Biochemist: The target is a BolA family transcriptional regulator from an Acetobacteraceae bacterium: MPESEQLVDSKPRFKRVSRILTEFFPGDSIKIVDESHRHAKHVGRIEKKGTAEGAEETHFAIEIASEKFKDLSRIDRQRMIHDLLKEEFETGLHSLKLSLKEI

The starting antibody Fv, numbered sequentially along each chain, is: VH: EVQLVESGGDLVKPGGSLKLSCAASGFTSIVIGESWVRQTPDKRLEWVATIRFGGRYKYYPDTVKGRFTISRDNAKNTLYLQMSSLKSEDTAMYYCTRDVYGKGGSTGTMDYWGQGTSVTVSS VL: NIMMTQSPSSLAVSAGEKVTMNCKSSQSLLIENLKESKLAWYQQKPGQSPKLLIYWASDRASGVPDRFTGSGSGTDFTLTISSVQTEDLAVYYCHQDYKSNSDTFGGGTKLEIK

In silico complex, binder last:
């Protein structure tokens, strides 16, 4: 007998981040990696922010190659991505490693 | 020749409603957020609403939450502020602002301001 | 909410003098991942809309003269005008938008030229 199951969203922050970045960098090379498992000991000592879905997704590495980075300095690119992900930092994203390249 | 032009300010009685508009033109940069900021007669600046990602996120201070609604029409490139249950304390010059990314860097804050539209709430 | 306190509320100086004005936030504005503080300064000349002067605590907006310097981090910030010009007559506001649901301006510092 088939049974109805509720889908459990195991990567809600990853999905939100993917949607945001795809929206602002359509057609660009985007690579997103959840690195929280590499920092399990460190994550245990970090104060979690809020109770939003994805609170355990605390460390991301993101690579983007885009023409939109033309004429932006390295720090301006980082500021842009931080501003795009502002709500994620407010809900438990602790660390973000970035590789932001002009093409 | 980037421009933000507010309109719809008026004299209204307490309890009344108004809808402000902000037409944008000449922008070629990525727009992250848009806000309404008011300047009261004592020259204080007060943030009243922000919309991010074309409407995905909306934020308000407690002073206007439940009374004001920010929205936008993406096709018209126009931002709105629907105000209801107006109080004398809402008397101010209302500015719209944009936070954009483009050539010359990202400021992450209110780069562009309109000239304002005046709202007076008086009996 | 993050409260922003500016001092002094007003001051008057002669052209060519150095001016320092202060802004203090009720909590840190430091963005840890960037090691930068989310603090801006706006200039409002008589009869005009506010204009962005400084962002990220210390970066000058496009077209802003070198005599304007923003400094500070965390909770304490300073705007300095190294040699005041007559066109600098304005009210200066600090501003934070550190959190999505909190956006506040200081009460302003009115600068007059003697």
């Amino acid at each position: 007998m088939p049974e109805s199951e509720q889908l459990v969203d195991s990567k809600p922050r990853f999905k939100r981040v993917s949607r945001i970045l795809t929206e602002f960098f359509p057609g660009d090379s985007i690579k997103i990696v959840d690195e929280s498992h590499r920092h399990a000991k460190h994550v245990g000592r970090i104060e979690k922010k809020g109770t939003a879905e994805g609170a355990e997704e605390t460390h991301f590495a993101i690579e983007i190659a885009s023409e939109k980075f033309k004429d932006l300095s390295r720090i301006d690119r980082q500021r842009m991505i931080h501003d795009l992900l502002k709500e994620e930092f407010e809900t438990g994203l602790h660390s973000l490693k970035l590789s932001l390249k002009e093409i | 020749e980037v421009q933000l032009v507010e309109s719809g300010g008026d004299l209204v009685k307490p309890g009344g409603s108004l809808k402000l508009s902000c037409a944008a033109s000449g922008f070629t940069s990525i727009v992250i957020g848009e806000s309404w900021v008011r300047q009261t007669p004592d020259k204080r600046l007060e943030w009243v609403a922000t919309i991010r990602f074309g409407g995905r996120y909306k934020y308000y201070p407690d002073t206007v939450k439940g009374r004001f609604t920010i929205s936008r029409d993406n096709a018209k490139n126009t931002l709105y502020l629907q105000m209801s249950s107006l109080k004398s304390e809402d008397t101010a010059m209302y500015y719209c602002t944009r936070d954009v990314y483009g050539k010359g860097g990202s400021t992450g804050t209110m780069d562009y301001w309109g000239q304002g539209t005046s709202v007076t709430v008086s009996s | 909410n993050i409260m922003m306190t500016q001092s002094p509320s007003s001051l008057a100086v002669s052209a060519g003098e150095k001016v320092t004005m202060n802004c203090k936030s009720s909590q840190s504005l430091l963005i840890e991942n960037l090691k930068e503080s989310k603090l801006a300064w706006y200039q409002q000349k008589p009869g005009q809309s506010p204009k962005l002067l400084i962002y990220w605590a210390s970066d000058r907006a496009s077209g802003v003269p070198d005599r304007f310097t923003g400094s500070g981090s965390g909770t304490d910030f300073t705007l300095t005008i190294s040699s005041v010009q007559t066109e600098d007559l304005a009210v200066y506001y600090c501003h934070q938008d550190y959190k999505s649901n909190s956006d506040t301006f200081g009460g302003g510092t009115k600068l007059e030229i003697k």

Structural biologist: Every structure and binding effect discussed here is computed, and none is measured.

Biochemist: What happens with heavy tyrosine 101 to arginine, together with light leucine 34 to isoleucine?

Structural biologist: The pair is predicted to impair binding. Heavy Tyr101, in CDR-H3, lies against the target's helical residues Arg79, Met80 and Asp83, hydrogen bonding to Asp83 and the Arg79 backbone. Arginine keeps only Met80 and bonds to the target's Lys68 backbone instead. Light Ile34, in CDR-L1, retains target Arg79 and His82 but loses Gln78. The tyrosine looks the greater loss, though this mutant cannot separate the two.

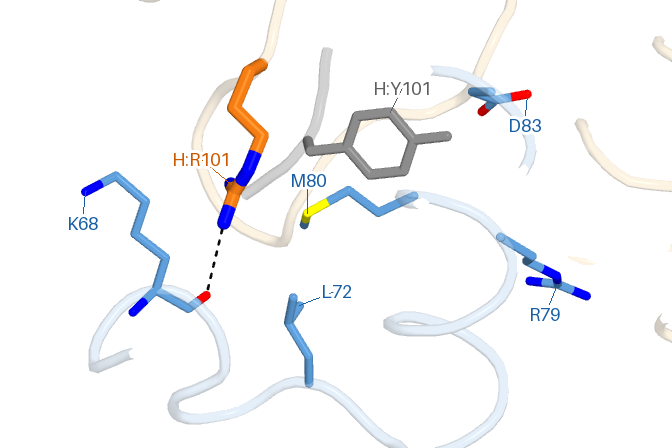
Heavy tyrosine 101 to arginine near target Lys68, Arg79, Met80 and Asp83, with the old side chain gray, the new one orange and the target blue. In every panel, a dashed line is a polar contact in that particular model; some don't hold up in repeat predictions, and the text doesn't count them.

Biochemist: And light lysine 99 to glycine?

Structural biologist: Predicted binding is essentially unchanged, so the starting design remains the current lead. This CDR-L3 position only grazes target Lys86 and Glu90 with either residue, which suggests the lysine contributes little.

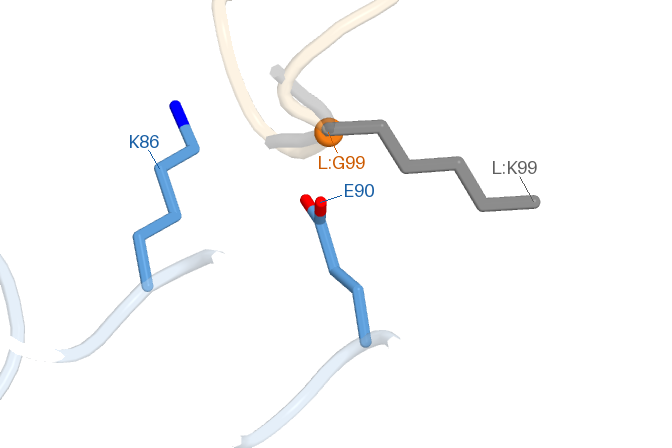
Light lysine 99 to glycine, beside target Lys86 and Glu90.

Biochemist: What about light lysine 99 to valine?

Structural biologist: That is expected to enhance affinity, and it becomes the current lead. Valine still just brushes target Lys86 and Glu90, so the contacts don't explain the gain. Glycine also removes the charge, without benefit, so perhaps the branched side chain helps steady the loop.

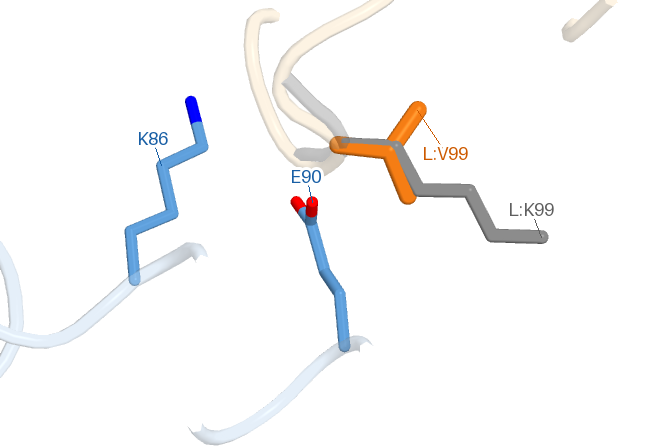
Light lysine 99 to valine, beside target Lys86 and Glu90.

Biochemist: How does light serine 100 to lysine fare?

Structural biologist: It is much less likely to bind, by the model. Light Ser100 hydrogen bonds to target Glu90 through both backbone and side chain. Lysine keeps the backbone bond and rests against Glu90, but forms no salt bridge. Heavy Arg52 also loses contact with target Lys86, and heavy Tyr101 its bond to target Asp83. A long, positive side chain may fit poorly so near the target's Lys86.

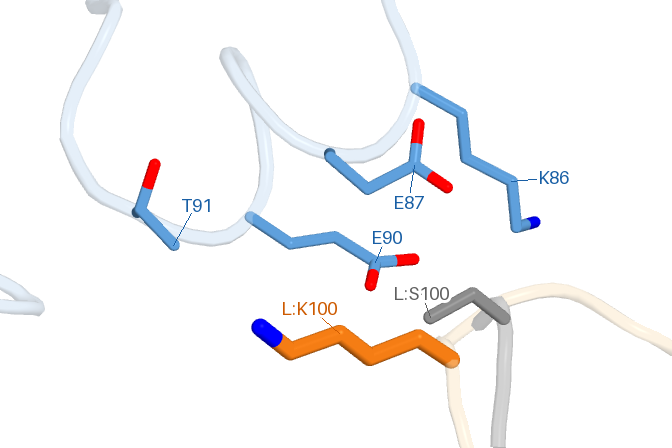
Light serine 100 to lysine, with target Lys86, Glu87, Glu90 and Thr91.

Biochemist: What does light aspartate 59 to lysine do?

Structural biologist: It leaves expected affinity about the same, and the current lead stays. This CDR-L2 residue trades a salt bridge with target Arg79 for one with target Asp76. Heavy Tyr101 gains contact with target Lys68, while it and heavy Arg52 lose polar links to target Asp83. With both charges on offer nearby, the target apparently accommodates either at light 59.

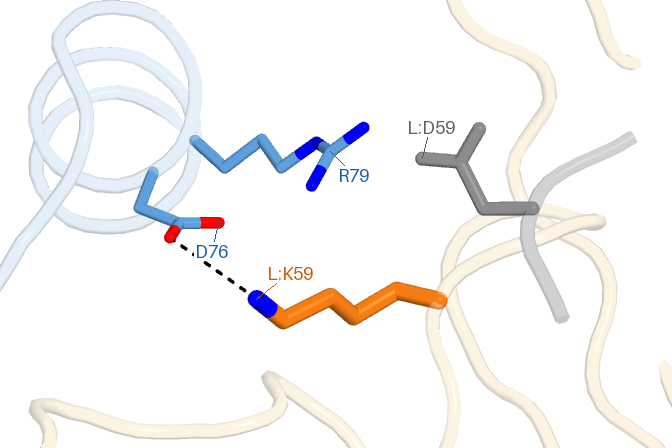
Light aspartate 59 to lysine, with target Asp76 and Arg79.

Biochemist: And light tyrosine 98 to glutamate?

Structural biologist: The model makes this mutant less likely to bind. Both residues hardly reach target Lys86 and Glu90, so direct contacts don't account for it. Elsewhere, light Lys38 gains a salt bridge to target Asp83 and heavy Tyr101 a bond to the target's Arg79 backbone, but heavy Arg52 comes close to the like-charged target Lys86. The ring may support the surrounding loops.

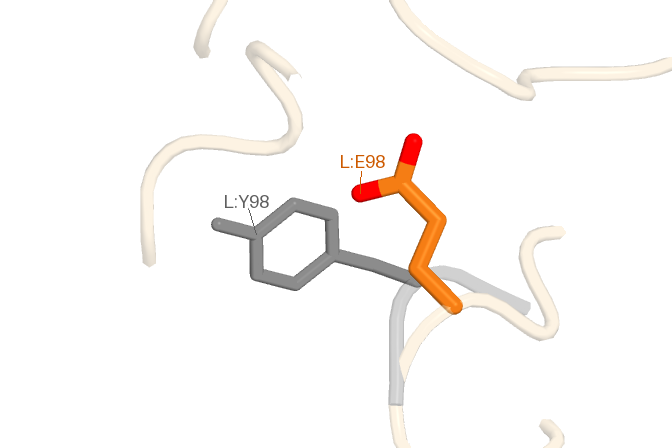
Light tyrosine 98 to glutamate, with no target residue near enough to draw.

Biochemist: What about light leucine 34 to phenylalanine?

Structural biologist: It is expected to reduce affinity. Leucine nestles against target Gln78, Arg79 and His82, whereas phenylalanine misses Arg79, and heavy Arg52 loses contact with target Lys86. A rigid ring probably follows this helix surface less well than leucine does.

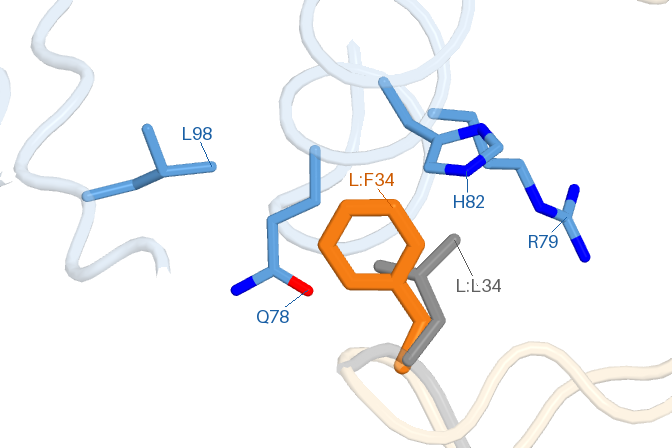
Light leucine 34 to phenylalanine, with target Gln78, Arg79, His82 and Leu98.

Biochemist: How about heavy isoleucine 32 to asparagine?

Structural biologist: That is predicted to impair binding. In the current lead, this CDR-H1 isoleucine sits against target Asp83 and Leu84. Asparagine hydrogen bonds to Asp83 but gives up Leu84, and heavy Arg52 packs less against target Lys86 and Glu87. The new bond seemingly cannot repay the lost hydrophobic contact.

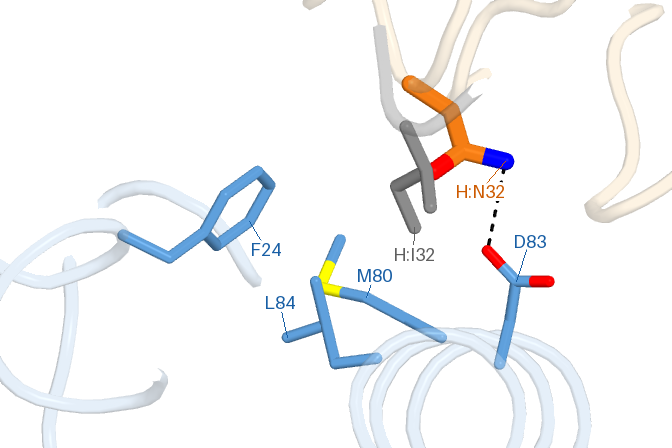
Heavy isoleucine 32 to asparagine, with target Phe24, Met80, Asp83 and Leu84.

Biochemist: What comes of heavy serine 106 to valine with light tryptophan 56 to tyrosine?

Structural biologist: Modelled binding holds about level, so neither is kept. Heavy Val106 adds target Leu72 to serine's contact with target Asp76. Light Tyr56 lies against target Arg79 as tryptophan does, while light Glu36 loses touch with target Ile75. Either ring seems able to cover the arginine, although the two mutations could be offsetting each other.

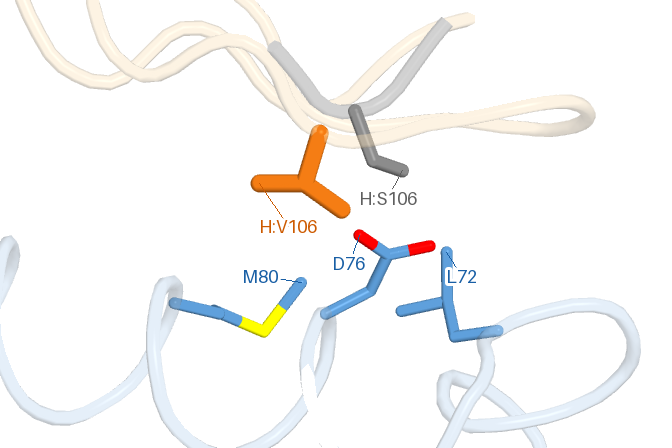
Heavy serine 106 to valine, with target Leu72, Asp76 and Met80.

Biochemist: And light asparagine 33 to aspartate with light leucine 34 to methionine?

Structural biologist: Together they are predicted to improve binding, and both join light Val99 in the current lead. Light Asn33 touches target Phe89 and bonds to the target's His94 backbone. Aspartate instead hydrogen bonds to target His82, Ser95 and the Leu96 backbone, linking a helix and a strand. Light Met34 keeps target Arg79 and His82 but drops Gln78, and light Glu36 loses target Ile75. The richer bonding is a plausible cause, but neither mutation appears alone.

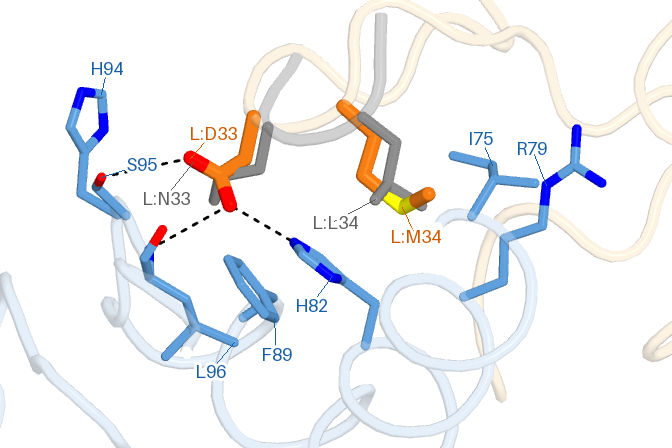
Light asparagine 33 to aspartate and leucine 34 to methionine, with target Arg79, His82, Phe89, His94, Ser95 and Leu96.

Biochemist: What does heavy tyrosine 101 to arginine do by itself?

Structural biologist: Expected affinity falls below that of the current lead. Arginine again keeps target Met80 and reaches the Lys68 backbone, abandoning Arg79 and Asp83. Heavy Ile30, Lys103 and Ser106 also lose their respective contacts with target Met80, Asp71 and Asp76. So this mutation is costly alone, probably because tyrosine offers both a flat packing surface and a hydroxyl for target Asp83.

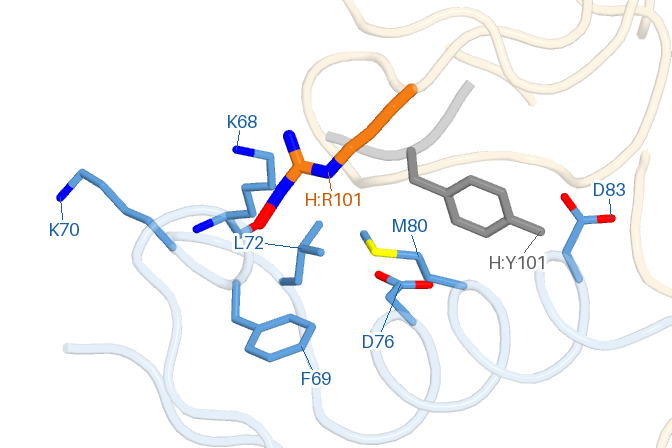
Heavy tyrosine 101 to arginine, with target Lys68, Leu72, Asp76, Met80 and Asp83.

Biochemist: What about heavy phenylalanine 53 to leucine?

Structural biologist: By the model it is more likely to bind, and it becomes the current lead. Just before the change, this CDR-H2 phenylalanine contacts target Phe24 and Leu84. Leucine keeps both and adds target Ile20, which heavy Arg56 now touches too. A smaller aliphatic side chain may settle more easily into this hydrophobic patch.

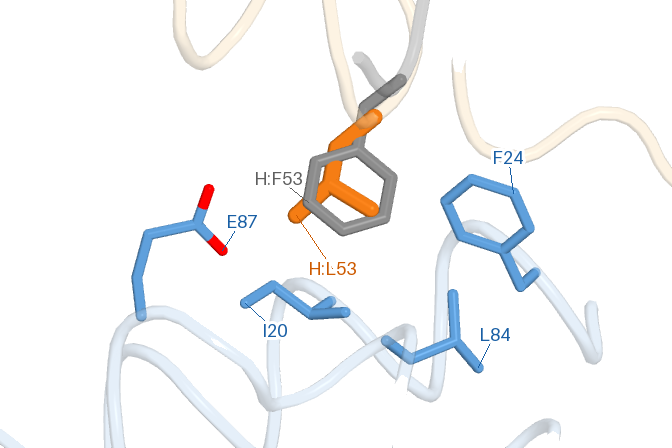
Heavy phenylalanine 53 to leucine, with target Ile20, Phe24, Leu84 and Glu87.

Biochemist: And heavy leucine 53 to isoleucine, with light serine 100 to proline?

Structural biologist: There is little change in predicted binding, and the current lead stands. Heavy Ile53 meets the same three hydrophobic residues. Light Pro100 forfeits both hydrogen bonds to target Glu90 but fits against target Lys86, Glu87 and Glu90, and light Val99 gains contact with Glu90. Heavy Arg52 packs less on target Glu87 and nears Lys86. Compact packing may stand in for the bonds, though the paired mutations leave that uncertain.

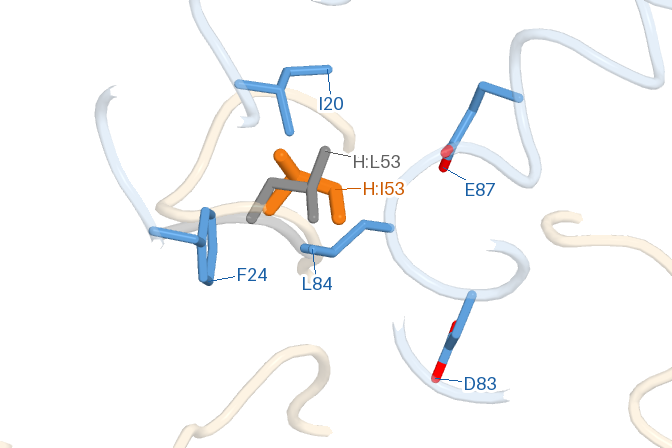
Heavy leucine 53 to isoleucine, with target Ile20, Phe24, Asp83, Leu84 and Glu87.

Biochemist: How do heavy tyrosine 59 to arginine and heavy serine 106 to arginine fare together?

Structural biologist: They are expected to reduce affinity. Heavy Tyr59 packs against and hydrogen bonds to target Glu87, while arginine there finds no stable partner. Heavy Arg106 gains target Leu72 and a salt bridge to target Asp76, but heavy Arg52 loses its bridge to target Asp83. The losses may outweigh the new bridge, though neither mutation can be singled out.

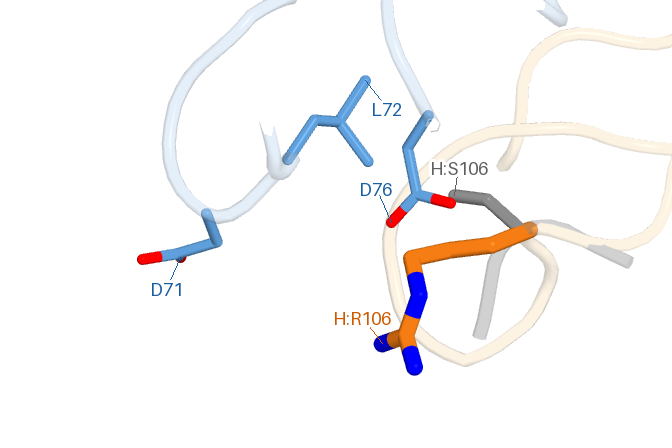
Heavy serine 106 to arginine, with target Asp71, Leu72 and Asp76.

Biochemist: What about heavy isoleucine 30 to phenylalanine with light aspartate 33 to glutamine?

Structural biologist: That is predicted to impair binding severely, and the antibody shifts on the target. Heavy Phe30 keeps target Phe24 but exchanges Lys68 and Met80 for Leu84. Light Gln33 loses the bonds to target His82 and Leu96 and only skims the target's Thr22 and Ile30. Heavy Tyr101 also leaves target Arg79. Either larger side chain could be responsible.

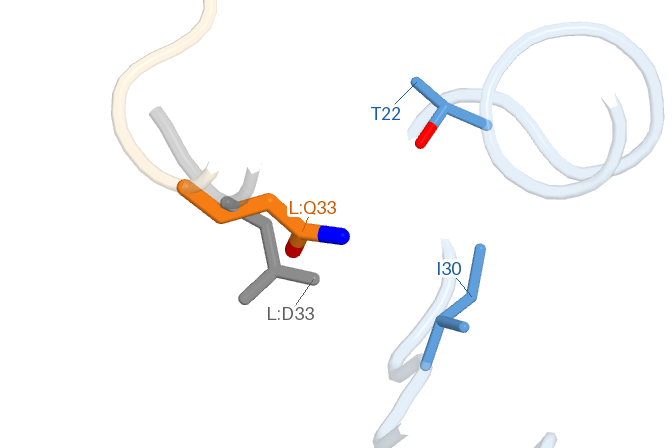
Light aspartate 33 to glutamine near target Thr22 and Ile30, with the old binder overlaid on the new pose.

Biochemist: Which design comes out best overall?

Structural biologist: The one with heavy Leu53 and light Asp33, Met34 and Val99. It is far more likely to bind than the starting design, by the model, and its interface is confidently predicted: VH: EVQLVESGGDLVKPGGSLKLSCAASGFTSIVIGESWVRQTPDKRLEWVATIRLGGRYKYYPDTVKGRFTISRDNAKNTLYLQMSSLKSEDTAMYYCTRDVYGKGGSTGTMDYWGQGTSVTVSS VL: NIMMTQSPSSLAVSAGEKVTMNCKSSQSLLIEDMKESKLAWYQQKPGQSPKLLIYWASDRASGVPDRFTGSGSGTDFTLTISSVQTEDLAVYYCHQDYVSNSDTFGGGTKLEIK

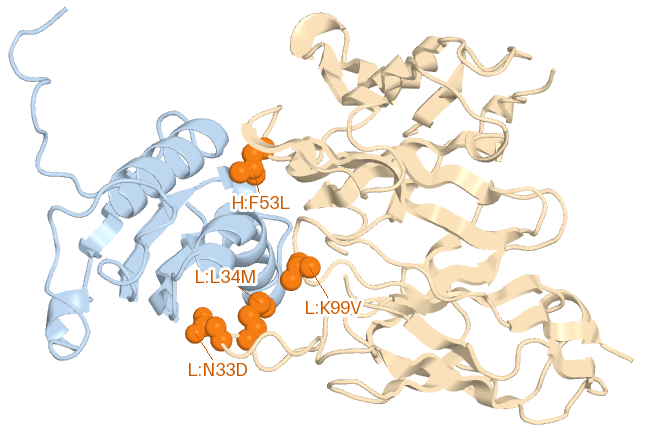
The final complex, with the target pale blue, the antibody pale orange and side chains that differ from the start as orange spheres.

Biochemist: So what does this target want from a binder?

Structural biologist: The predictions favor aliphatic side chains at heavy 30, 32 and 53, over the target's hydrophobic patch of Ile20, Phe24, Met80 and Leu84. They favor tyrosine at heavy 101 against target Arg79, Met80 and Asp83, with heavy Arg52 and Tyr59 engaging target Glu87. On the light chain, they favor Asp33 paired with flexible Met34 around target His82, valine at 99, tyrosine at 98, and a compact residue at 100 facing target Glu90. Light 59 takes either charge.

They disfavor arginine at heavy 101, asparagine at heavy 32, phenylalanine at light 34, glutamate at light 98 and especially lysine at light 100. Enlarging heavy 30 and light 33 together is also strongly disfavored. In these models, an acidic neighbor on the target is not reason enough to add a positive charge.